# Editing a nanobody against a Chloroflexota SDR family oxidoreductase

The target was an SDR family oxidoreductase from Chloroflexota.

Target sequence: MDIRHKVALITGAAKRVGRALALALAEDGCHVVVHYGRSEEAARQTVADIRAHGVRAWAVSADLGDEAALKTLVPFALQEGGRLDILINNASIFPPEDFLSADPDTWERVMRVNLKAPFLLSQAFARALPADRPGKIINLLDAVALRPQNHHFAYTISKAALASLTQATAHALAGRNIQVNGIALGAILPNINDDPALFERLAARIPAGRTGSPQDVVNAMRYLLRDADYVTGEIIRLDGGRHLV

Starting nanobody, numbered sequentially along the chain: QVQLVESGGGLVQAGGSLRLSCAASGRISSDSIMGWFRRAPGKEREFVATIFWSSGVNFYTDSVKGRFTISRDHAKNTVSLQMNSLRPEDTAVYYCAAKETDFFVLIPSQYDYWGQGTRVTVSA

All structures and binding effects described here were predicted by computation, and none was measured.

## Round 1: I to V at position 107

The first edit shortened binder I107, in the CDR3 loop, which rested against target G37, S61, A62 and D63. It seemed to hurt predicted binding badly. No reliable pose emerged, but valine is just one carbon smaller, suggesting that this spot needed precise filling. The starting nanobody remained the working design.

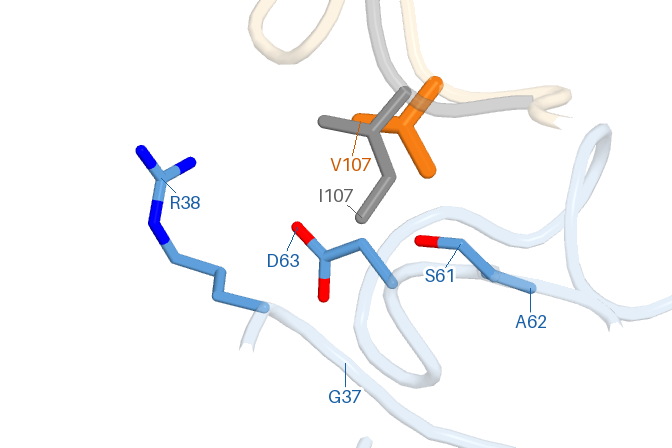
I to V at position 107, with the old side chain gray, the new one orange, and target G37, R38, S61, A62 and D63 blue. Each close-up shows one of several predicted models, with close polar atoms joined by dashes; the text counts only contacts that most of the models share.

## Round 2: F to P at position 103, I to L at position 107

Binder F103, also in CDR3, lay against target Y36, E40, A43, R44, V47 and A59, while binder I107 met target G37 and S61 through D63. Together, these edits greatly weakened modelled binding and were dropped. The variant could not be placed with confidence. Proline removes a broad ring and constrains the backbone, while leucine moves a branch point, so either could have been responsible.

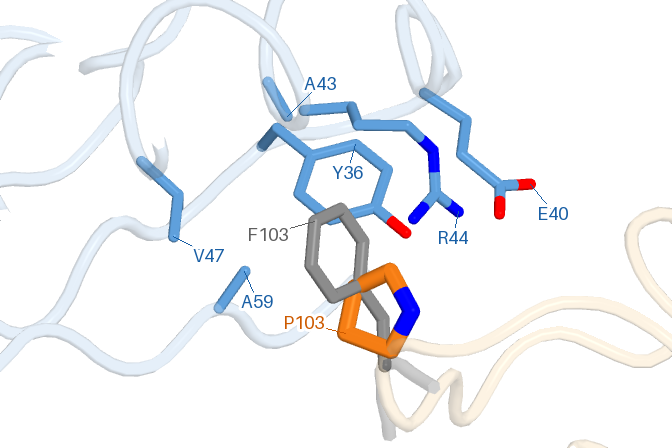
F to P at position 103, overlaid on the earlier pose beside target Y36, R44 and V47.

## Round 3: I to K at position 107

Lysine replaced the binder isoleucine lying on target G37 and S61 through D63. The edit was expected to weaken binding sharply and was discarded. Its contacts were uncertain, though a flexible, positive side chain plausibly suited the neighborhood of target R38 poorly.

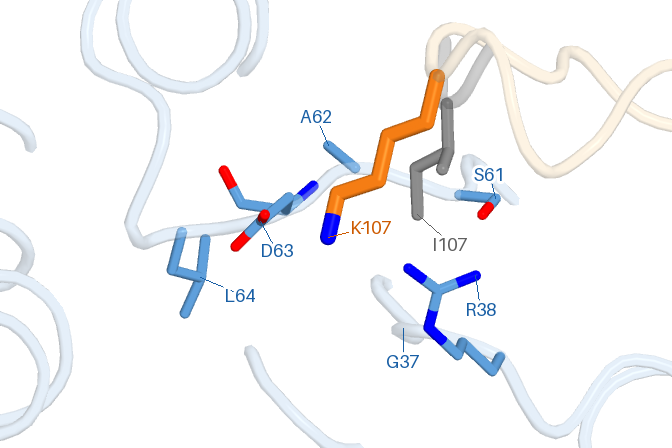
I to K at position 107, overlaid on the earlier pose beside target G37, R38 and D63.

## Round 4: V to T at position 57

Binder V57, in CDR2, only grazed target Q79 and E80. In silico, threonine raised affinity substantially, and it entered the working design. T57 merely brushed target E80, so the contacts did not explain the gain. Exchanging a methyl group for a hydroxyl may have suited these polar surroundings.

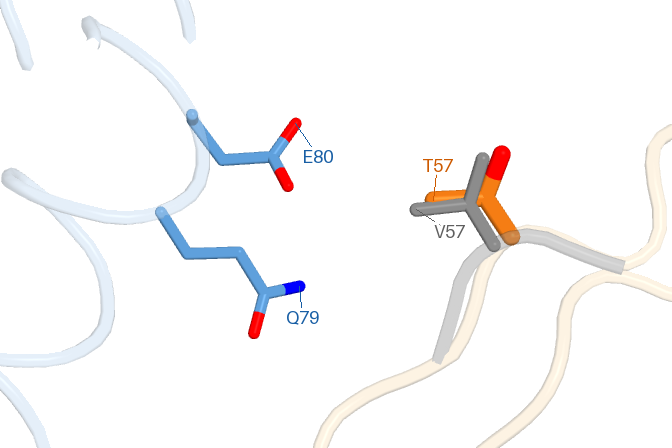
V to T at position 57, with target Q79 and E80.

## Round 5: I to R at position 107

Arginine took the place of binder I107 against target G37 and S61 through D63. This appeared to harm predicted binding severely, so isoleucine stayed. R107 pressed against target R38, bringing two positive charges together. Binder D102 gained a salt bridge to target R51, but hydrogen bonds from binder T101, S109 and Q110 to target E40, R38 and G37, respectively, disappeared. Repulsion and extra bulk probably disturbed the loop.

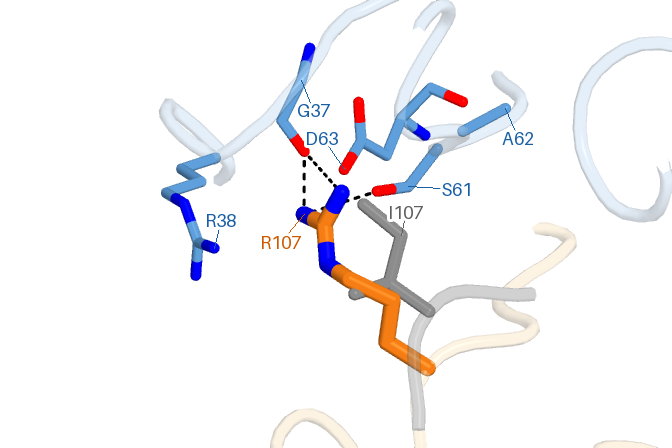
I to R at position 107, with target G37, R38 and D63.

## Round 6: K to D at position 99, L to F at position 106

In CDR3, binder K99 formed a salt bridge with target E40, while binder L106 touched target V60 and shared a backbone hydrogen bond with target S61. The pair made computed binding far weaker and was set aside. There was no dependable pose. Aspartate may have repelled target E40, or phenylalanine may have crowded the target strand.

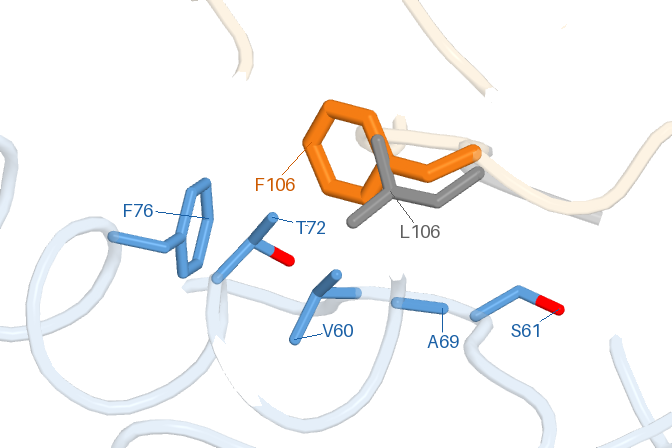
L to F at position 106, overlaid on the earlier pose beside target V60, S61 and T72.

## Round 7: L to S at position 106

This edit put a small polar residue where binder L106 met target V60 and S61. It was expected to reduce binding greatly, and leucine was retained. The complex could not be modelled reliably. Serine can make the same backbone hydrogen bond, so the missing hydrophobic side chain was the likelier cause.

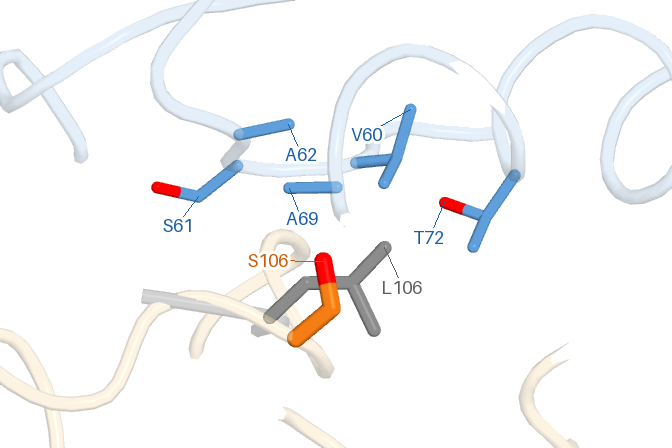
L to S at position 106, overlaid on the earlier pose beside target V60, S61 and A62.

## Round 8: F to L at position 103

Binder F103 spanned target Y36, A59 and the helix residues E40, A43, R44 and V47. In silico, leucine lowered affinity steeply and was not kept. Although no trustworthy pose resulted, this single edit suggested that hydrophobicity alone was insufficient and that the broad, flat ring mattered.

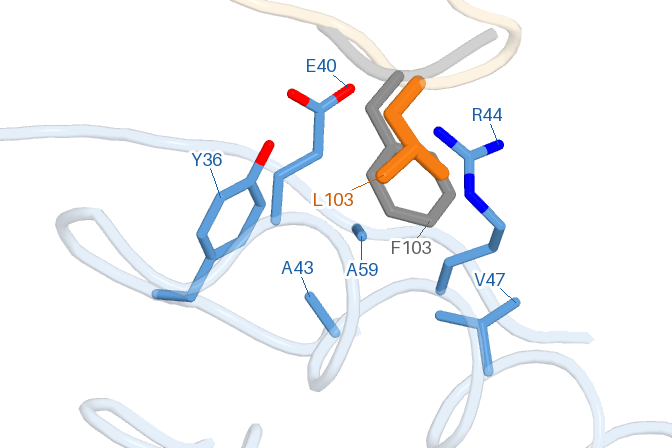
F to L at position 103, with target Y36, A43, R44 and V47.

## Round 9: T to H at position 57, F to H at position 59

In CDR2, binder T57 skimmed target E80, and binder F59 leaned on target T72, P75, F76 and Q79. The two histidines seemed to help predicted binding, and both joined the working design. Each formed a hydrogen bond with target E80, H59 kept contact with target F76, and binder L106 now reached target A69. Rings able to donate hydrogen bonds probably suited this partly polar helix, though neither edit could be credited alone.

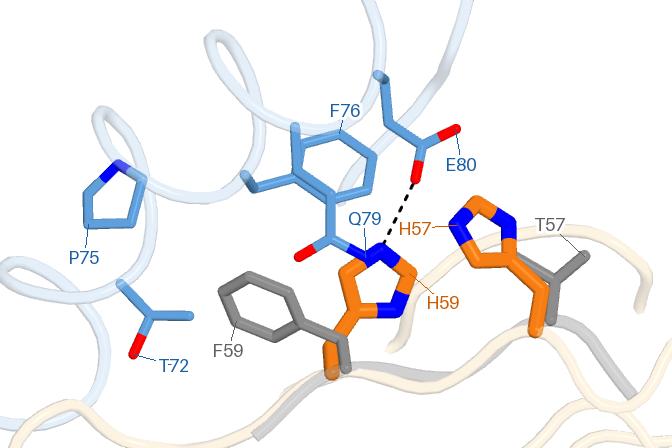
T to H at position 57 and F to H at position 59, with target F76, Q79 and E80.

## Round 10: L to S at position 106

Serine was tried again, now that binder L106 touched target V60, A62 and A69 alongside its backbone bond to target S61. It greatly weakened modelled binding and was rejected. The pose was again uncertain, and the CDR2 histidines apparently could not make up for the lost leucine packing.

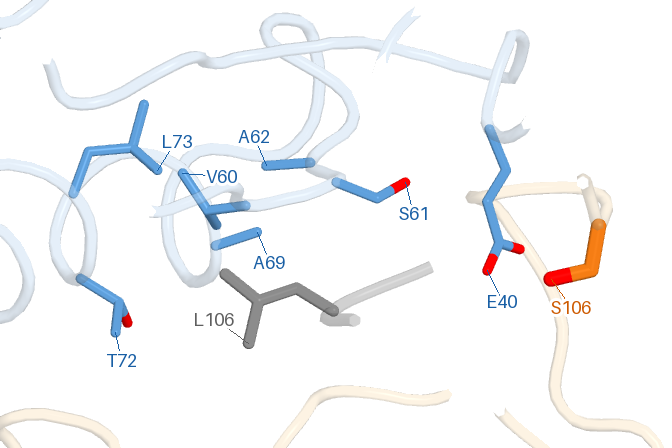
L to S at position 106, overlaid on the earlier pose beside target V60, A62 and A69.

## Round 11: D to Y at position 102, F to Y at position 104

In CDR3, binder D102 made a salt bridge with target R44. Binder F104 nestled against target V60 and F76, with backbone hydrogen bonds to target A59 and S61. The tyrosines were expected to weaken binding severely, and neither was kept. With no reliable structure, the lost charge pair and an awkward hydroxyl at position 104 both remained possible causes.

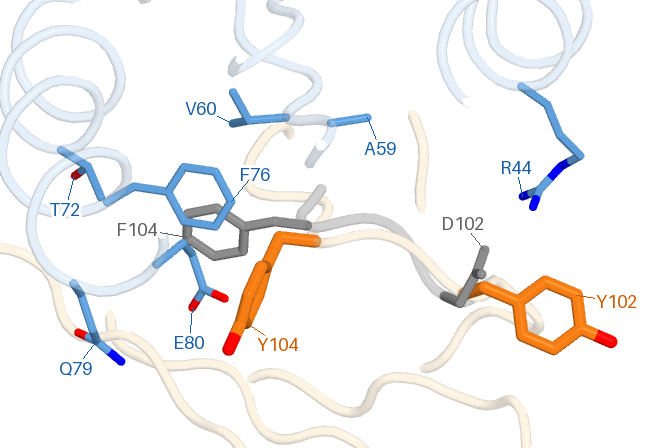
D to Y at position 102 and F to Y at position 104, overlaid on the earlier pose beside target R44, V60 and F76.

## Round 12: I to F at position 107

An aromatic residue replaced binder I107 beside target G37 and S61 through D63. In silico, affinity fell sharply, so the working design stood. F107 kept those contacts and added target R38, but binder V105 lost touch with target S61, and binder Q110 lost its hydrogen bond to the backbone of target G37. The ring probably fitted at its neighbors' expense.

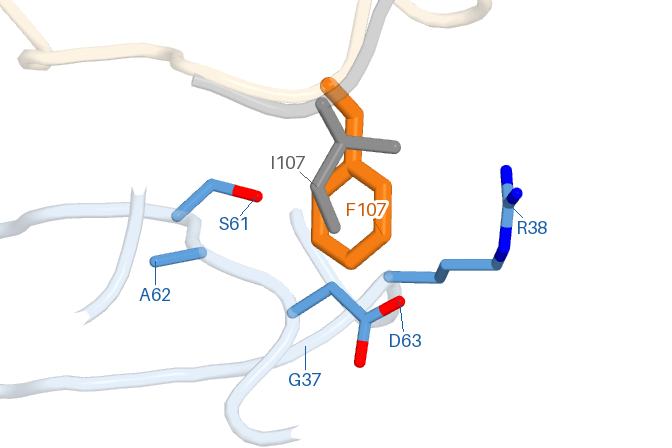
I to F at position 107, with target G37, R38 and S61.

## Round 13: D to Y at position 102, L to M at position 106

Binder D102 paired with target R44, while binder L106 contacted target V60, S61, A62 and A69. These edits seemed very damaging to predicted binding and were abandoned. No convincing pose was found. The lost salt bridge, methionine's greater flexibility, or both could have contributed.

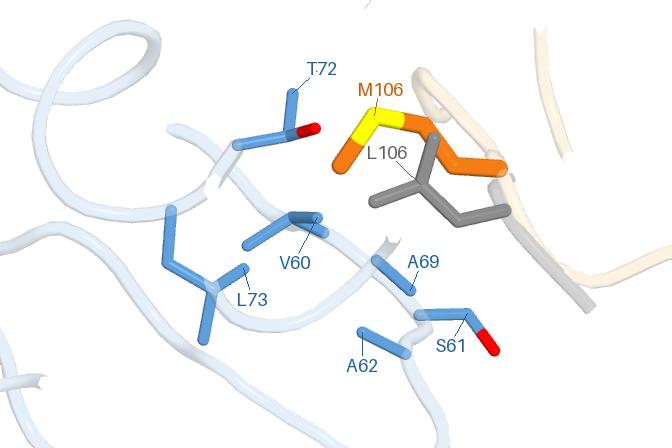
L to M at position 106, overlaid on the earlier pose beside target V60, A62 and A69.

## Round 14: H to N at position 57

Binder H57 had a hydrogen bond to target E80. Asparagine strengthened computed binding and was carried forward. N57 bonded to both target Q79 and E80, and binder H59 gained contact with target Q79, although binder V105 parted from target S61. The compact amide, which both donates and accepts hydrogen bonds, likely matched this pair of residues better.

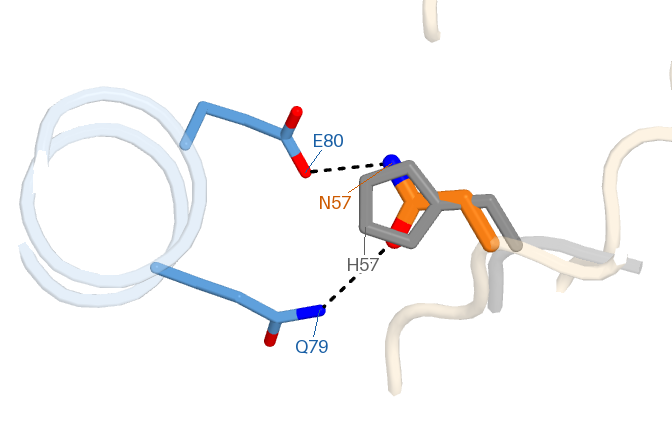
H to N at position 57, with target Q79 and E80.

## Round 15: I to R at position 107

Arginine was retried in the updated working design, where I107 still lay on target G37 and S61 through D63. It was expected to weaken binding and was not adopted. R107 formed hydrogen bonds with target S61 and the G37 backbone, yet again sat against the positive target R38. Among other shifts, binder D102 traded target R44 for R51, and binder N57 lost its bond to target Q79. Repulsion and rearrangement apparently outweighed the new bonds.

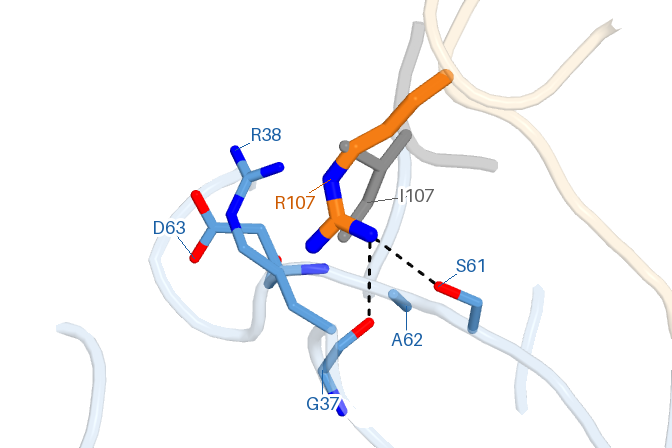
I to R at position 107, with target G37, R38 and S61.

## Round 16: N to P at position 57, F to G at position 104

Binder N57 bonded to target Q79 and E80, while binder F104 touched target V60 and F76 and paired with the backbone of target A59 and S61. In silico, the edits lowered affinity drastically and were discarded. The pose was unresolved. Proline removes hydrogen-bond donors, and glycine removes the ring and loosens the backbone, so either might have explained the loss.

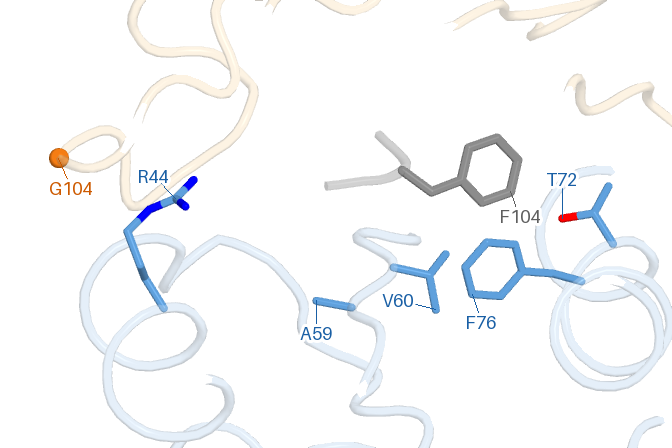
F to G at position 104, overlaid on the earlier pose beside target A59, V60 and F76.

## The best design and what the predictions favored

The best design came from round 14 and was predicted to bind far better than the start. It differed by V to N at position 57 and F to H at position 59, and its interface was modelled with confidence.

Final sequence: QVQLVESGGGLVQAGGSLRLSCAASGRISSDSIMGWFRRAPGKEREFVATIFWSSGNNHYTDSVKGRFTISRDHAKNTVSLQMNSLRPEDTAVYYCAAKETDFFVLIPSQYDYWGQGTRVTVSA

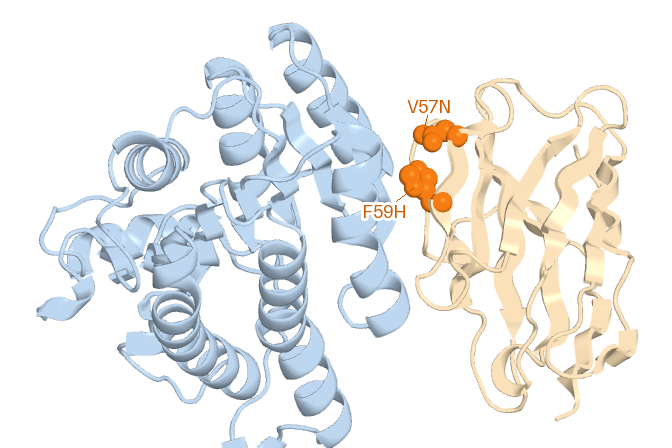
The whole final complex, with the target pale blue, the binder pale orange, and binder N57 and H59 as orange spheres.

The predictions favored a closely fitted hydrophobic CDR3: an aromatic F103 between the target helix and strands, F104 against target V60 and F76, leucine at 106 and isoleucine at 107. The backbones of binder F104 and L106 paired with the target strand around S61. Around this core, binder K99 and D102 complemented target E40 and R44, while binder T101, S109 and Q110 added hydrogen bonds. The evidence for positions 99, 102 and 104 was less direct, because they were never edited alone.

The predicted gains came in CDR2, from polar side chains facing target Q79 and E80, with asparagine at 57 and histidine at 59 the best combination tried. The predictions argued against losing the ring at 103, placing a small polar residue at 106, or making 107 smaller, bulkier or positively charged.